User: What surface of the target does this antibody Fv cover? The target is an acyl carrier protein from Burkholderiales: MTTTTLAGIRQAVIDSVQAIAPEADFAALDPRRPFREELDLDSFDFLNVLIELHARLGVEIPEADYARVGTLEALLAYLAARLDARSGP

The starting binder is: VH: EVQLVESGGGVVQPGGSLRLSCVASGFTSSDDGINWVRQAPGKGLEWVAFVWLGGNQKYYAESVRGRFTISRDDSKNTVFLQMDSLRPEDTAIYYCAKQGTYVKPNSVVYVMDHWGQGTLVTVSS VL: QSALTQPASVSGSPGQSITISCTGTSSDVRDLDHASWYRQHPGEAPKAIIFDVSKRLSGISNRFSGSKFGNTASLTISGLQAEDEADYYCAADGSKYATLFGGGTKVTVL

Predicted structure:
């Protein structure tokens, strides 16, 4: 299974967060709340998660878009759009 | 086309156990999930539990947490609901419902787009 | 007690339009951004009719429309017909991946 499915993207996010915060409990995460607060990540941790996502998915999230990816739901939608746009319709 | 069939309902005494099955036929996507939703006689719909088909995450309503366990067997396209420590208030028709997934530019939207016909669980002394 | 409030019943005559409201708390208003509606005929399983506030499921008549204003989602049935007589439930996203259902509205066609 490729990482381009939503399920694959979700797993890549889980893996990226766990690489930075191994104790993170994704079952307890509310996808519509700020995931930094839900997972107790500071701004440095957040940046490192985005670096991990870049390594896993090939998507670099510019600083101008950080406000758009603050919840798990928003991050998943953003990554799906970026991966879909790169591969076309 | 997706079809869902529940089974395993029956009559059980308080404190007893039952295991419900939800067999999916037709196509299911790893991006989807399966919900259990119950409806007590003459009452409305109450969400019970959810599991992703393409992941290990499982979720439960507070009213059943610690008593019910959702699981799946992908080789049989089957989702289970193990119900332990049953109470009279668990009496209901239990539906399984497939959660369809739709991606928008800034959000992911879910809807229970396919439902089984339900299986009746009666907990009485 | 439901986190989403619906009227217990709504009635109308054939050909009329009716509206069913679904109101949440302040935190539920944010969850109403993706409100959905389910119809249940007597003795049958629920069937999704509207999701993402206003999008109709495939095969659902354009007589069904959805909207949202503030912390209230609404389902409108225009051109009311006898087969519209059913129970209608709104739903919204709860915490995590929970689904919150309204208490249901019985629609009666006079």
């Amino acid at each position: 299974m490729t990482t381009t499915t939503l399920a694959g993207i979700r797993q890549a996010v889980i893996d990226s967060v766990q690489a930075i915060a191994p104790e993170a409990d994704f079952a307890a995460l509310d996808p519509r709340r700020p995931f930094r607060e839900e997972l107790d990540l500071d701004s440095f941790d957040f940046l490192n998660v985005l670096i991990e996502l870049h390594a896993r998915l090939g998507v670099e999230i510019p600083e101008a878009d950080y406000a758009r990816v603050g919840t798990l739901e928003a991050l998943l939608a953003y990554l799906a759009a970026r991966l879909d746009a790169r591969s076309g319709p | 086309e997706v079809q869902l069939v529940e089974s395993g309902g029956g009559v059980v005494q308080p404190g007893g156990s039952l295991r419900l099955s939800c067999v999916a036929s037709g196509f299911t996507s790893s991006d989807d999930g399966i919900n259990w939703v119950r409806q007590a006689p003459g009452k409305g719909l109450e969400w019970v539990a959810f599991v992703w088909l393409g992941g290990n995450q499982k979720y439960y309503a507070e009213s059943v947490r610690g008593r019910f366990t959702i699981s799946r067997d992908d080789s049989k396209n089957t989702v289970f609901l193990q119900m332990d420590s049953l109470r009279p208030e668990d009496t209901a028709i239990y539906y399984c419902a497939k959660q369809g997934t739709y991606v928008k530019p800034n959000s992911v939207v879910y809807v229970m787009d396919h439902w089984g016909q339900g299986t009746l669980v009666t907990v009485s002394s | 007690q439901s986190a989403l409030t619906q009227p217990a019943s709504v009635s109308g005559s054939p050909g009329q339009s009716i509206t069913i409201s679904c109101t949440g708390t302040s935190s539920d208003v944010r969850d109403l951004d993706h409100a959905s509606w389910y119809r249940q005929h007597p003795g049958e399983a629920p069937k999704a009719i509207i999701f993402d506030v206003s999008k109709r499921l495939s095969g659902i008549s354009n007589r069904f429309s959805g909207s949202k204003f503030g912390n209230t989602a609404s389902l409108t049935i225009s051109g009311l017909q006898a087969e519209d007589e059913a129970d209608y439930y709104c739903a919204a996203d709860g915490s995590k991946y929970a689904t919150l259902f309204g208490g249901g509205t019985k629609v009666t066609v006079l």

Expert: It covers parts of two helices, around Leu6 and Arg10 and around Glu73 and Ala77, plus the stretch from Ala27 to Arg32. Every structure and binding effect here comes from a computer model's judgment of the interface, not from measurement. H: and L: mark the binder's heavy and light chains, each numbered sequentially, and unprefixed residues are the target's. Each variant is compared with the parent, the best design so far.

User: What follows from L:His34 to Tyr with L:Lys96 to Gly? The histidine grazes Glu73; the lysine lies against Ala28 and Asp30, with a backbone hydrogen bond to Asp30.

Expert: Predicted binding becomes stronger, and this variant becomes the parent. The tyrosine rests on Arg32, and the glycine bonds backbone to backbone with Leu29. New hydrogen bonds also join the H:Val108 backbone to Arg32 and L:Tyr97 to Glu73. An aromatic ring suits arginine's flat end, and glycine may let CDR-L3 settle closer, though either swap could be responsible.

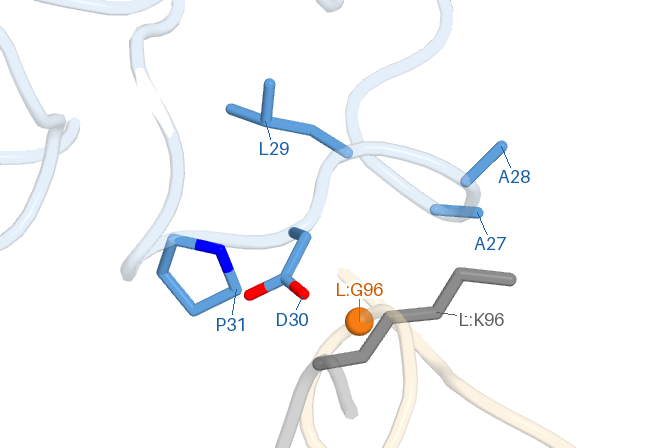
L:Lys96 to Gly beside target Ala27 to Pro31, with the old side chain gray, the new one orange and the target blue. Dashes in these pictures mark polar contacts in a single prediction; only those that persist from model to model count as bonds in the text.

User: Is H:Asn106 to Ala with L:Tyr34 to Glu likely to be harmful? The asparagine brushes Arg68, Ala74 and Ala77, while the tyrosine meets Arg32.

Expert: Yes, likely harmful in the prediction. The alanine still brushes Ala74 and Ala77. The glutamate forms a salt bridge with Arg32, but H:Val108 loses its bond to that arginine. Charge pairing may be a poor substitute for the ring.

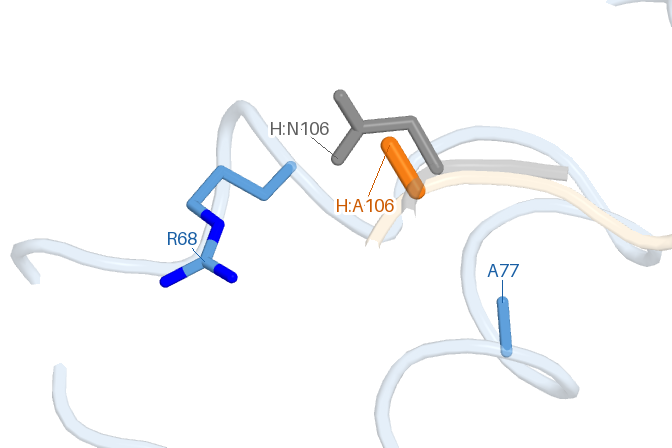
H:Asn106 to Ala, with Arg68 and Ala77.

User: Consider H:Asp31 to Tyr with H:Tyr102 to Phe. The aspartate touches Thr5 and Leu6 and hydrogen-bonds to the backbone of Leu6 and Ala7; the tyrosine skims Ser87. Do they raise, lower or preserve binding?

Expert: They lower predicted binding sharply, leaving no reliable placement of the binder. Aspartate suits the exposed backbone NH groups at a helix's start, and tyrosine probably cannot reproduce that cap.

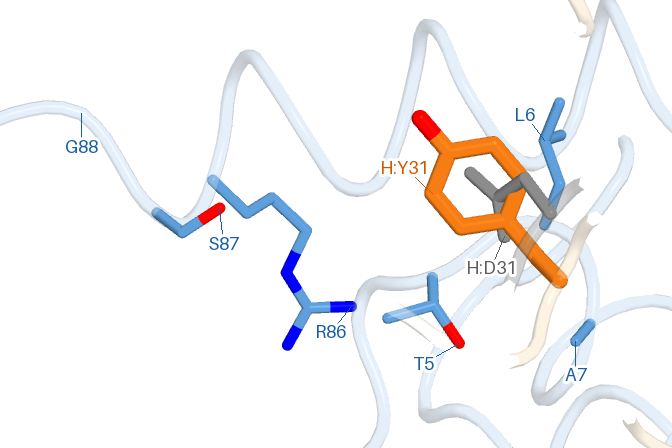
H:Asp31 to Tyr, with Thr5 to Ala7 and Arg86 to Gly88.

User: Predict target engagement for H:Thr101 to Gln with L:Tyr34 to Glu. The threonine's backbone bonds to Ser87, and the tyrosine lies on Arg32.

Expert: Probably much weaker engagement. The glutamine reaches Leu6 and hydrogen-bonds to Arg10. The glutamate pairs with Arg32 but sits near Glu73, which loses its bond from L:Tyr97. Repulsion between the acids may contribute.

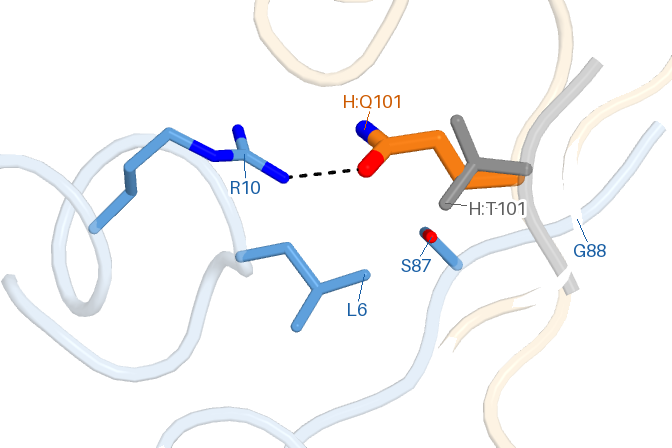
H:Thr101 to Gln, with Leu6, Arg10, Ser87 and Gly88.

User: Briefly, what is the expected effect of H:Tyr59 to Met with H:Val103 to Gln? They rest on Ala27 and Ala77, respectively.

Expert: They are expected to diminish binding greatly, and the model cannot place the binder with confidence. Both lie on small nonpolar residues, so losing the ring or introducing a polar amide could spoil the fit.

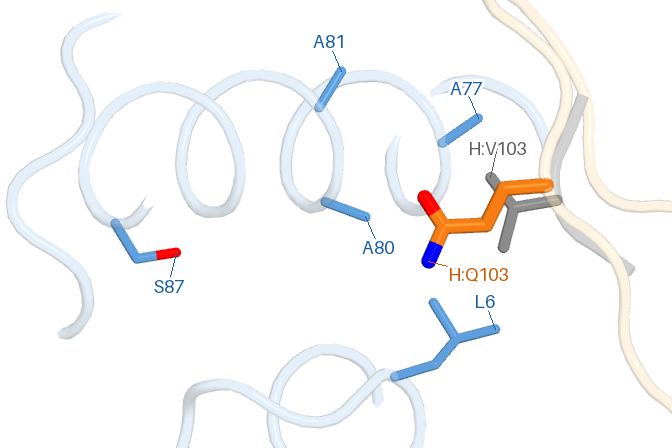
H:Val103 to Gln, with Leu6, Ala77, Ala80, Ala81 and Ser87.

User: Tell me whether H:Asn106 to Leu with H:Val108 to Tyr affects binding. The asparagine grazes Arg68, Ala74 and Ala77; the valine touches Leu6 and bonds to Arg32 through its backbone.

Expert: It seems to: predicted binding weakens. The leucine grazes the same residues, while the tyrosine keeps the valine's contacts and adds Leu76 and Ala77. These contacts don't explain the decline.

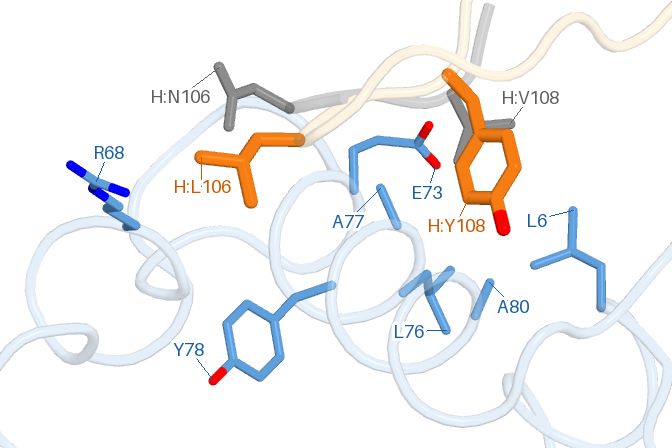
H:Val108 to Tyr and H:Asn106 to Leu, with Leu6, Arg68, Glu73, Leu76 and Ala77.

User: What follows from H:Ser29 to His, H:Val103 to Asn, L:Tyr34 to Leu and L:Tyr97 to Asp? In order, the old residues skim Gly88, touch Ala77, touch Arg32, and lie on Pro31 while bonding to Glu73.

Expert: Predicted binding becomes far weaker, with no dependable pose. An aspartate near Glu73 and another polar amide on Ala77 are plausible causes, but the swaps can't be separated.

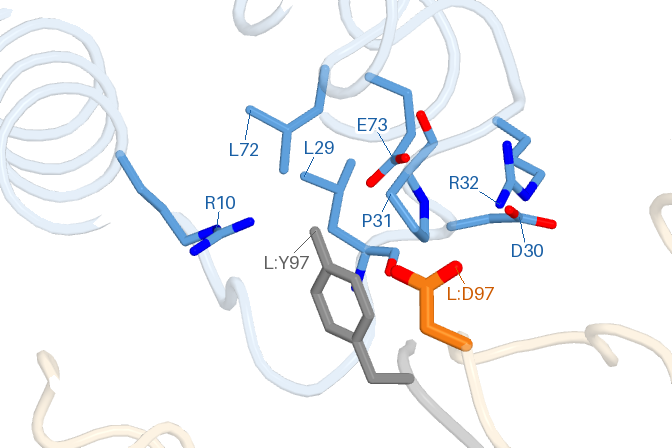
L:Tyr97 to Asp laid onto the parent's pose, with Arg10, Pro31, Arg32 and Glu73.

User: Are H:Gly54 to Asp, H:Gln57 to Glu, L:Tyr34 to Asp and L:Gly96 to Phe likely to be harmful together? The old residues brush Ala7, touch Ile14, touch Arg32 and bond to the Leu29 backbone, respectively.

Expert: Yes, likely very harmful, and no convincing complex is predicted. Phenylalanine may crowd the close backbone approach, while the new acids put charge beside nonpolar residues and remove the ring from Arg32.

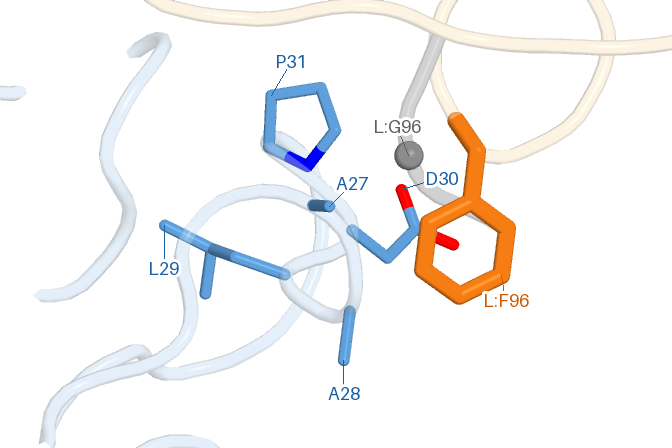
L:Gly96 to Phe, with Ala27 to Pro31.

User: Consider H:Asp32 to Gln with H:Tyr102 to Ile. The aspartate has no consistent target contact, and the tyrosine only skims Ser87. Which way does binding move?

Expert: They lower it greatly in the model. Neither new residue holds a contact, so the interface offers little explanation. The originals may support the shapes of their loops.

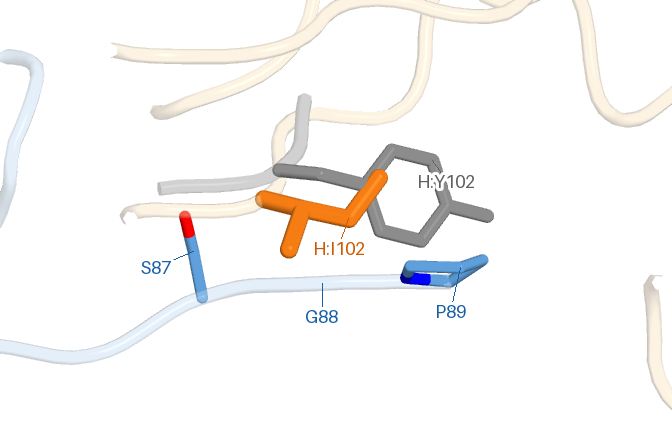
H:Tyr102 to Ile, with Ser87, Gly88 and Pro89.

User: Predict engagement for H:Thr101 to Val with H:Tyr110 to Leu. The threonine's backbone bonds to Ser87; the tyrosine lies against Glu73 and hydrogen-bonds to it and Arg10.

Expert: Probably far weaker engagement. The valine just reaches Leu6, and the leucine has no lasting contact. Also lost are H:Tyr59 on Ala27 and the bonds from H:Val108 to Arg32 and L:Tyr97 to Glu73. Leucine has no hydroxyl to link the two helices, which may loosen the wider interface.

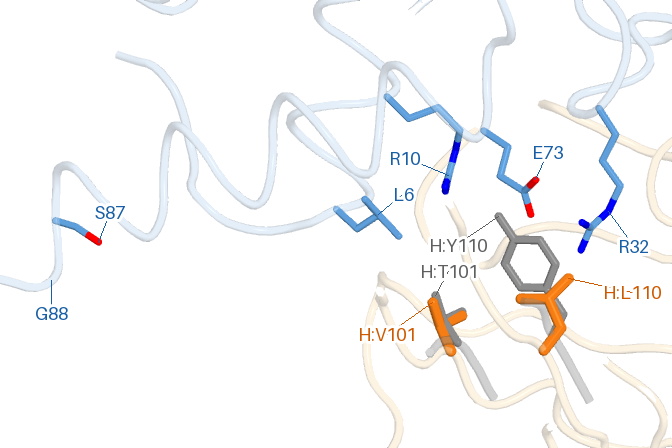
H:Tyr110 to Leu and H:Thr101 to Val, with Leu6, Arg10, Arg32, Glu73 and Ser87.

User: In short, what should I expect from H:Asp31 to Phe with H:Thr101 to Val? The aspartate caps the helix at Leu6 and Ala7, and the threonine's backbone bonds to Ser87.

Expert: They are expected to diminish binding severely, with no trustworthy pose. Phenylalanine's side chain cannot accept the capping hydrogen bonds, though the valine may share the blame.

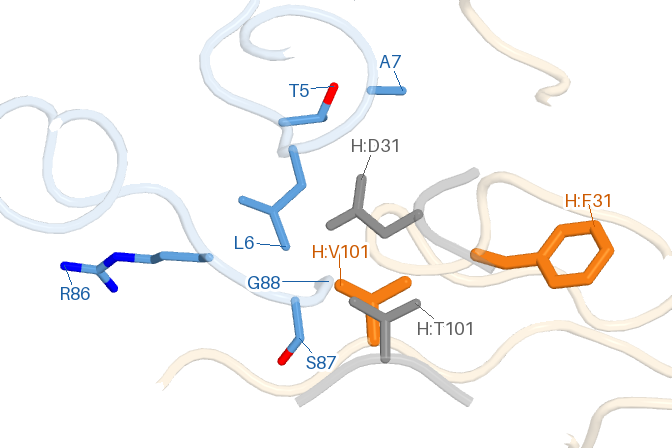
H:Asp31 to Phe and H:Thr101 to Val, with Thr5 to Ala7 and Arg86 to Gly88.

User: Tell me whether H:Lys58 to Gly with L:Tyr34 to Val affects binding. The lysine grazes Ala27, and the tyrosine rests on Arg32.

Expert: It seems to: modelled binding weakens greatly. Neither replacement keeps a steady contact. H:Gln57 gains Ala27 and H:Val108 gains Glu73, but H:Val108 loses its Arg32 bond and H:Tyr110 lets go of Glu73. Valine may be too short to hold Arg32 in place.

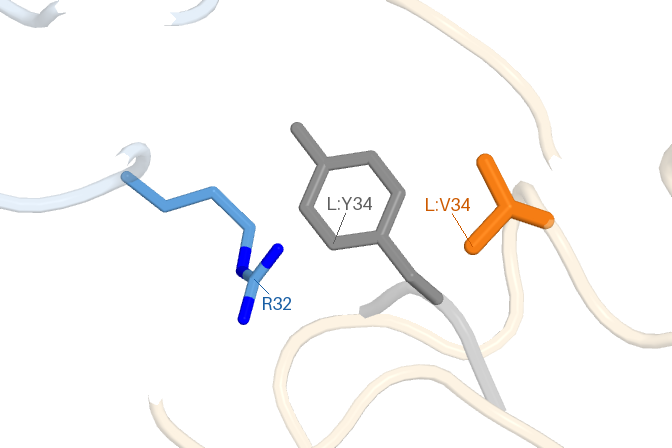
L:Tyr34 to Val, with Arg32.

User: What follows from L:Asp93 to Leu with L:Ser95 to Ala? The aspartate lies against Arg32 in a salt bridge, and the serine brushes Ala28.

Expert: Predicted binding becomes stronger, making this the parent. The leucine covers Pro31 and Arg32, with a backbone hydrogen bond to the latter, and the alanine meets Asp30. Close nonpolar contact along this loop apparently outweighs the salt bridge, though the credit belongs to the pair.

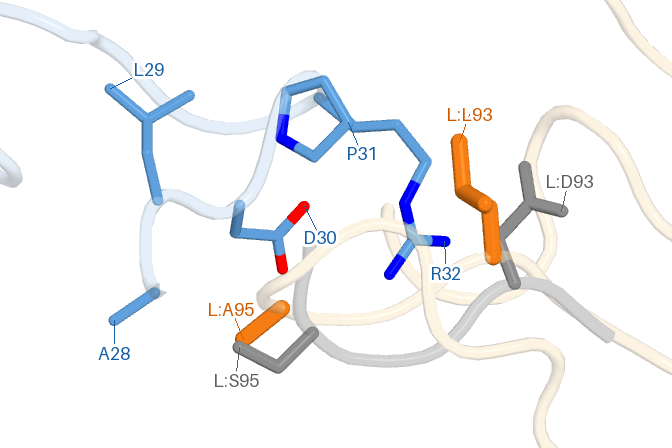
L:Asp93 to Leu and L:Ser95 to Ala, with Ala28 to Arg32.

User: Is H:Ser30 to Asp with L:Arg30 to Ile likely to be harmful? The serine skims Thr5 and Ala7, and the arginine sits near the like-charged Arg33.

Expert: Yes, the model suggests harm. The aspartate skims only Ala7, and the isoleucine makes no regular contact. A likely repulsion is gone, so the contacts leave the decline unexplained.

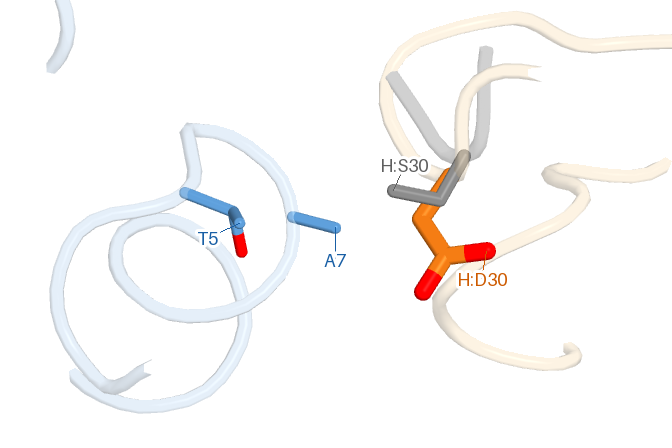
H:Ser30 to Asp, with Thr5 and Ala7.

User: Consider H:Tyr110 to Asp with L:Asp28 to Tyr. The tyrosine links Arg10 and Glu73, and the aspartate forms a salt bridge with Arg33. Is binding raised, lowered or preserved?

Expert: It is predicted to be lowered steeply. The new aspartate sits near Glu73 without the old hydrogen bonds, and the new tyrosine finds no stable partner. Both favorable pairings vanish, and repulsion probably adds to the cost.

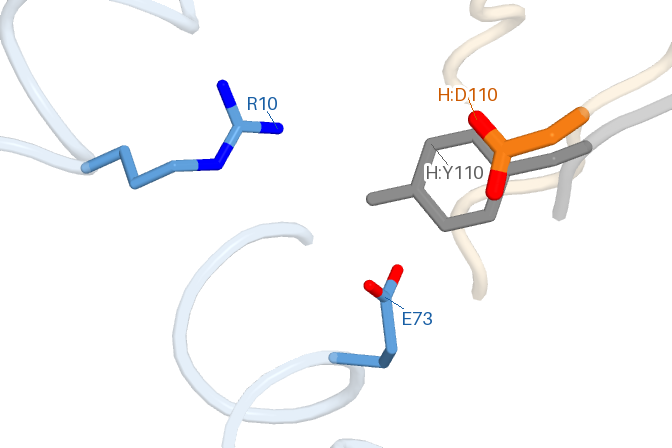
H:Tyr110 to Asp, with Arg10 and Glu73.

User: Predict engagement for H:Asp31 to Glu with H:Thr101 to Tyr. The aspartate bonds to the Leu6 and Ala7 backbone, while the threonine now grazes Leu6.

Expert: Probably much weaker engagement. The tyrosine rests on Leu6, but the glutamate holds no contact, and L:Leu93 and L:Ala95 slip off Pro31 and Asp30. The cap seems to need aspartate's length as well as its charge, although the tyrosine could also displace the binder.

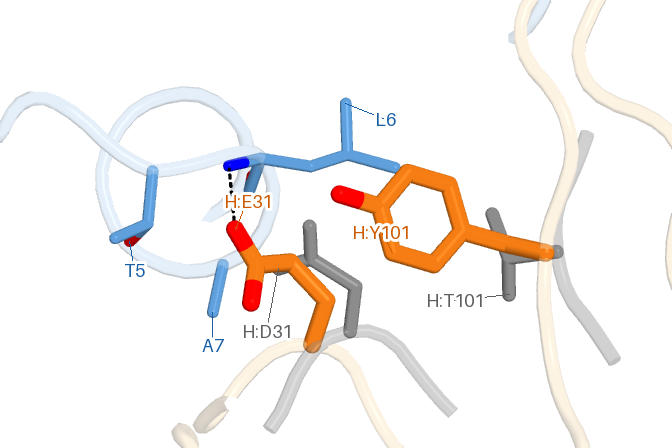
H:Asp31 to Glu and H:Thr101 to Tyr, with Thr5, Leu6 and Ala7.

User: What is expected of H:Trp52 to Phe, H:Asn106 to Asp, H:Ser107 to Arg and L:Arg30 to Gly? The tryptophan lies on Arg10, and L:Arg30 is near Arg33. The asparagine and serine brush Ala74 and Ala77, plus Arg68 and Glu73, respectively.

Expert: They are expected to enhance binding, and this variant becomes the parent. The phenylalanine stays on Arg10, the aspartate brushes both alanines, the new arginine lies against Glu73, and the glycine grazes Arg32. H:Val108 gains a backbone-to-backbone bond with Glu73, and the backbones of L:Asp28 and L:Val29 bond to Arg32. Better charge matching and a more flexible CDR-L1 may help, but no swap is isolated.

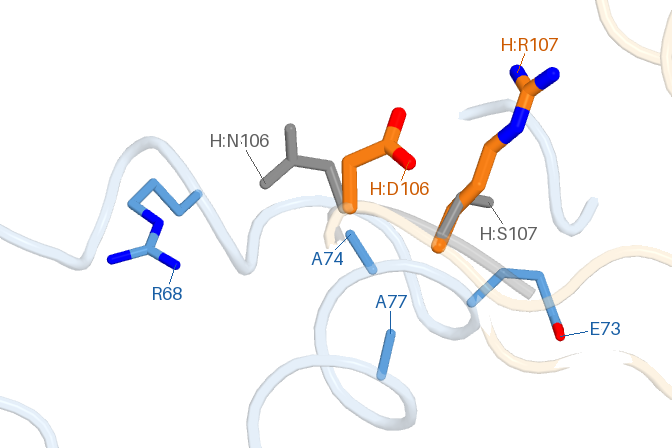
H:Ser107 to Arg and H:Asn106 to Asp, with Arg68, Glu73, Ala74 and Ala77.

User: Tell me whether H:Arg107 to Leu, H:Tyr110 to Ile, L:Ala95 to Pro and L:Tyr97 to Arg affect binding. The arginine and both tyrosines touch Glu73, and both tyrosines hydrogen-bond to it and Arg10. L:Tyr97 also covers Pro31, and the alanine meets Asp30.

Expert: They seem to: predicted binding weakens drastically, and the pose becomes uncertain. Losing both hydroxyls probably dismantles the network around Arg10 and Glu73, and proline may distort CDR-L3.

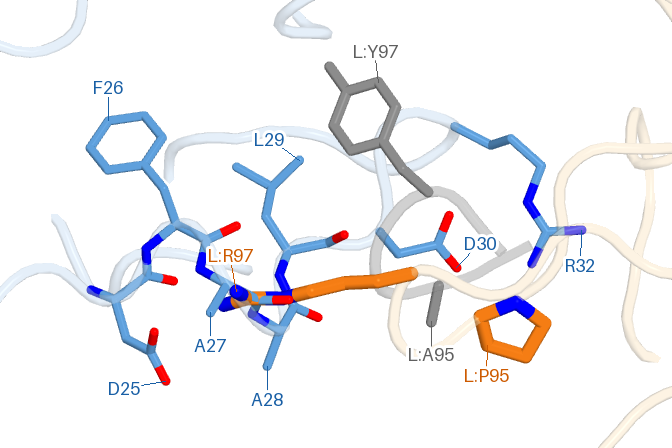
L:Tyr97 to Arg and L:Ala95 to Pro laid onto the parent's pose, with Asp25 to Asp30 and Arg32.

User: Which design comes out best?

Expert: The current parent, which has a confidently modelled interface and is predicted to bind far better than the start. It carries H:Trp52 to Phe, H:Asn106 to Asp, H:Ser107 to Arg, L:Arg30 to Gly, L:His34 to Tyr, L:Asp93 to Leu, L:Ser95 to Ala and L:Lys96 to Gly: VH: EVQLVESGGGVVQPGGSLRLSCVASGFTSSDDGINWVRQAPGKGLEWVAFVFLGGNQKYYAESVRGRFTISRDDSKNTVFLQMDSLRPEDTAIYYCAKQGTYVKPDRVVYVMDHWGQGTLVTVSS VL: QSALTQPASVSGSPGQSITISCTGTSSDVGDLDYASWYRQHPGEAPKAIIFDVSKRLSGISNRFSGSKFGNTASLTISGLQAEDEADYYCAALGAGYATLFGGGTKVTVL

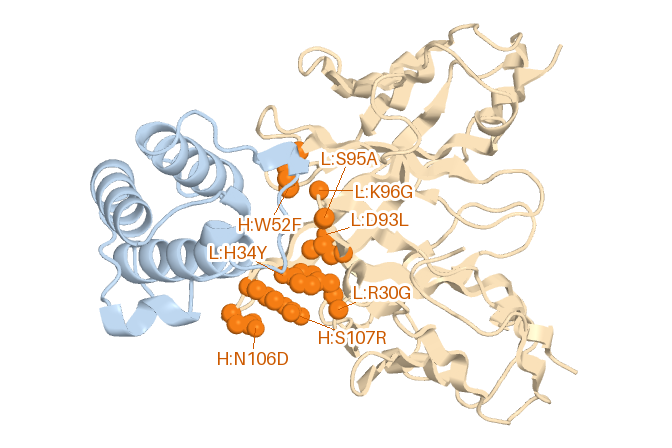
The whole final complex, with the target pale blue, the binder pale orange and side chains changed from the start as orange spheres.

User: What does this target want from a binder?

Expert: The predictions favor a short acid, H:Asp31, capping the helix at Leu6 and Ala7, and compact nonpolar side chains, H:Val103 and H:Val108, against Leu6 and Ala77. Arg10 and Glu73 suit the hydroxyl-bearing rings of H:Tyr110 and L:Tyr97, flanked by H:Phe52 and H:Arg107. The loop from Leu29 to Arg32 suits backbone hydrogen bonds and close packing, with a ring at L:Tyr34, a nonpolar L:Leu93, and small residues at L:Ala95 and L:Gly96.

They disfavor acids near Glu73, polar amides in place of H:Val103, and replacing the helix cap or the tyrosines that hold Arg10, Arg32 and Glu73. Variants that alter H:Thr101 or H:Tyr102 also fare badly, despite those residues' sparse contacts. Since the swaps always come in groups, each preference is an inference.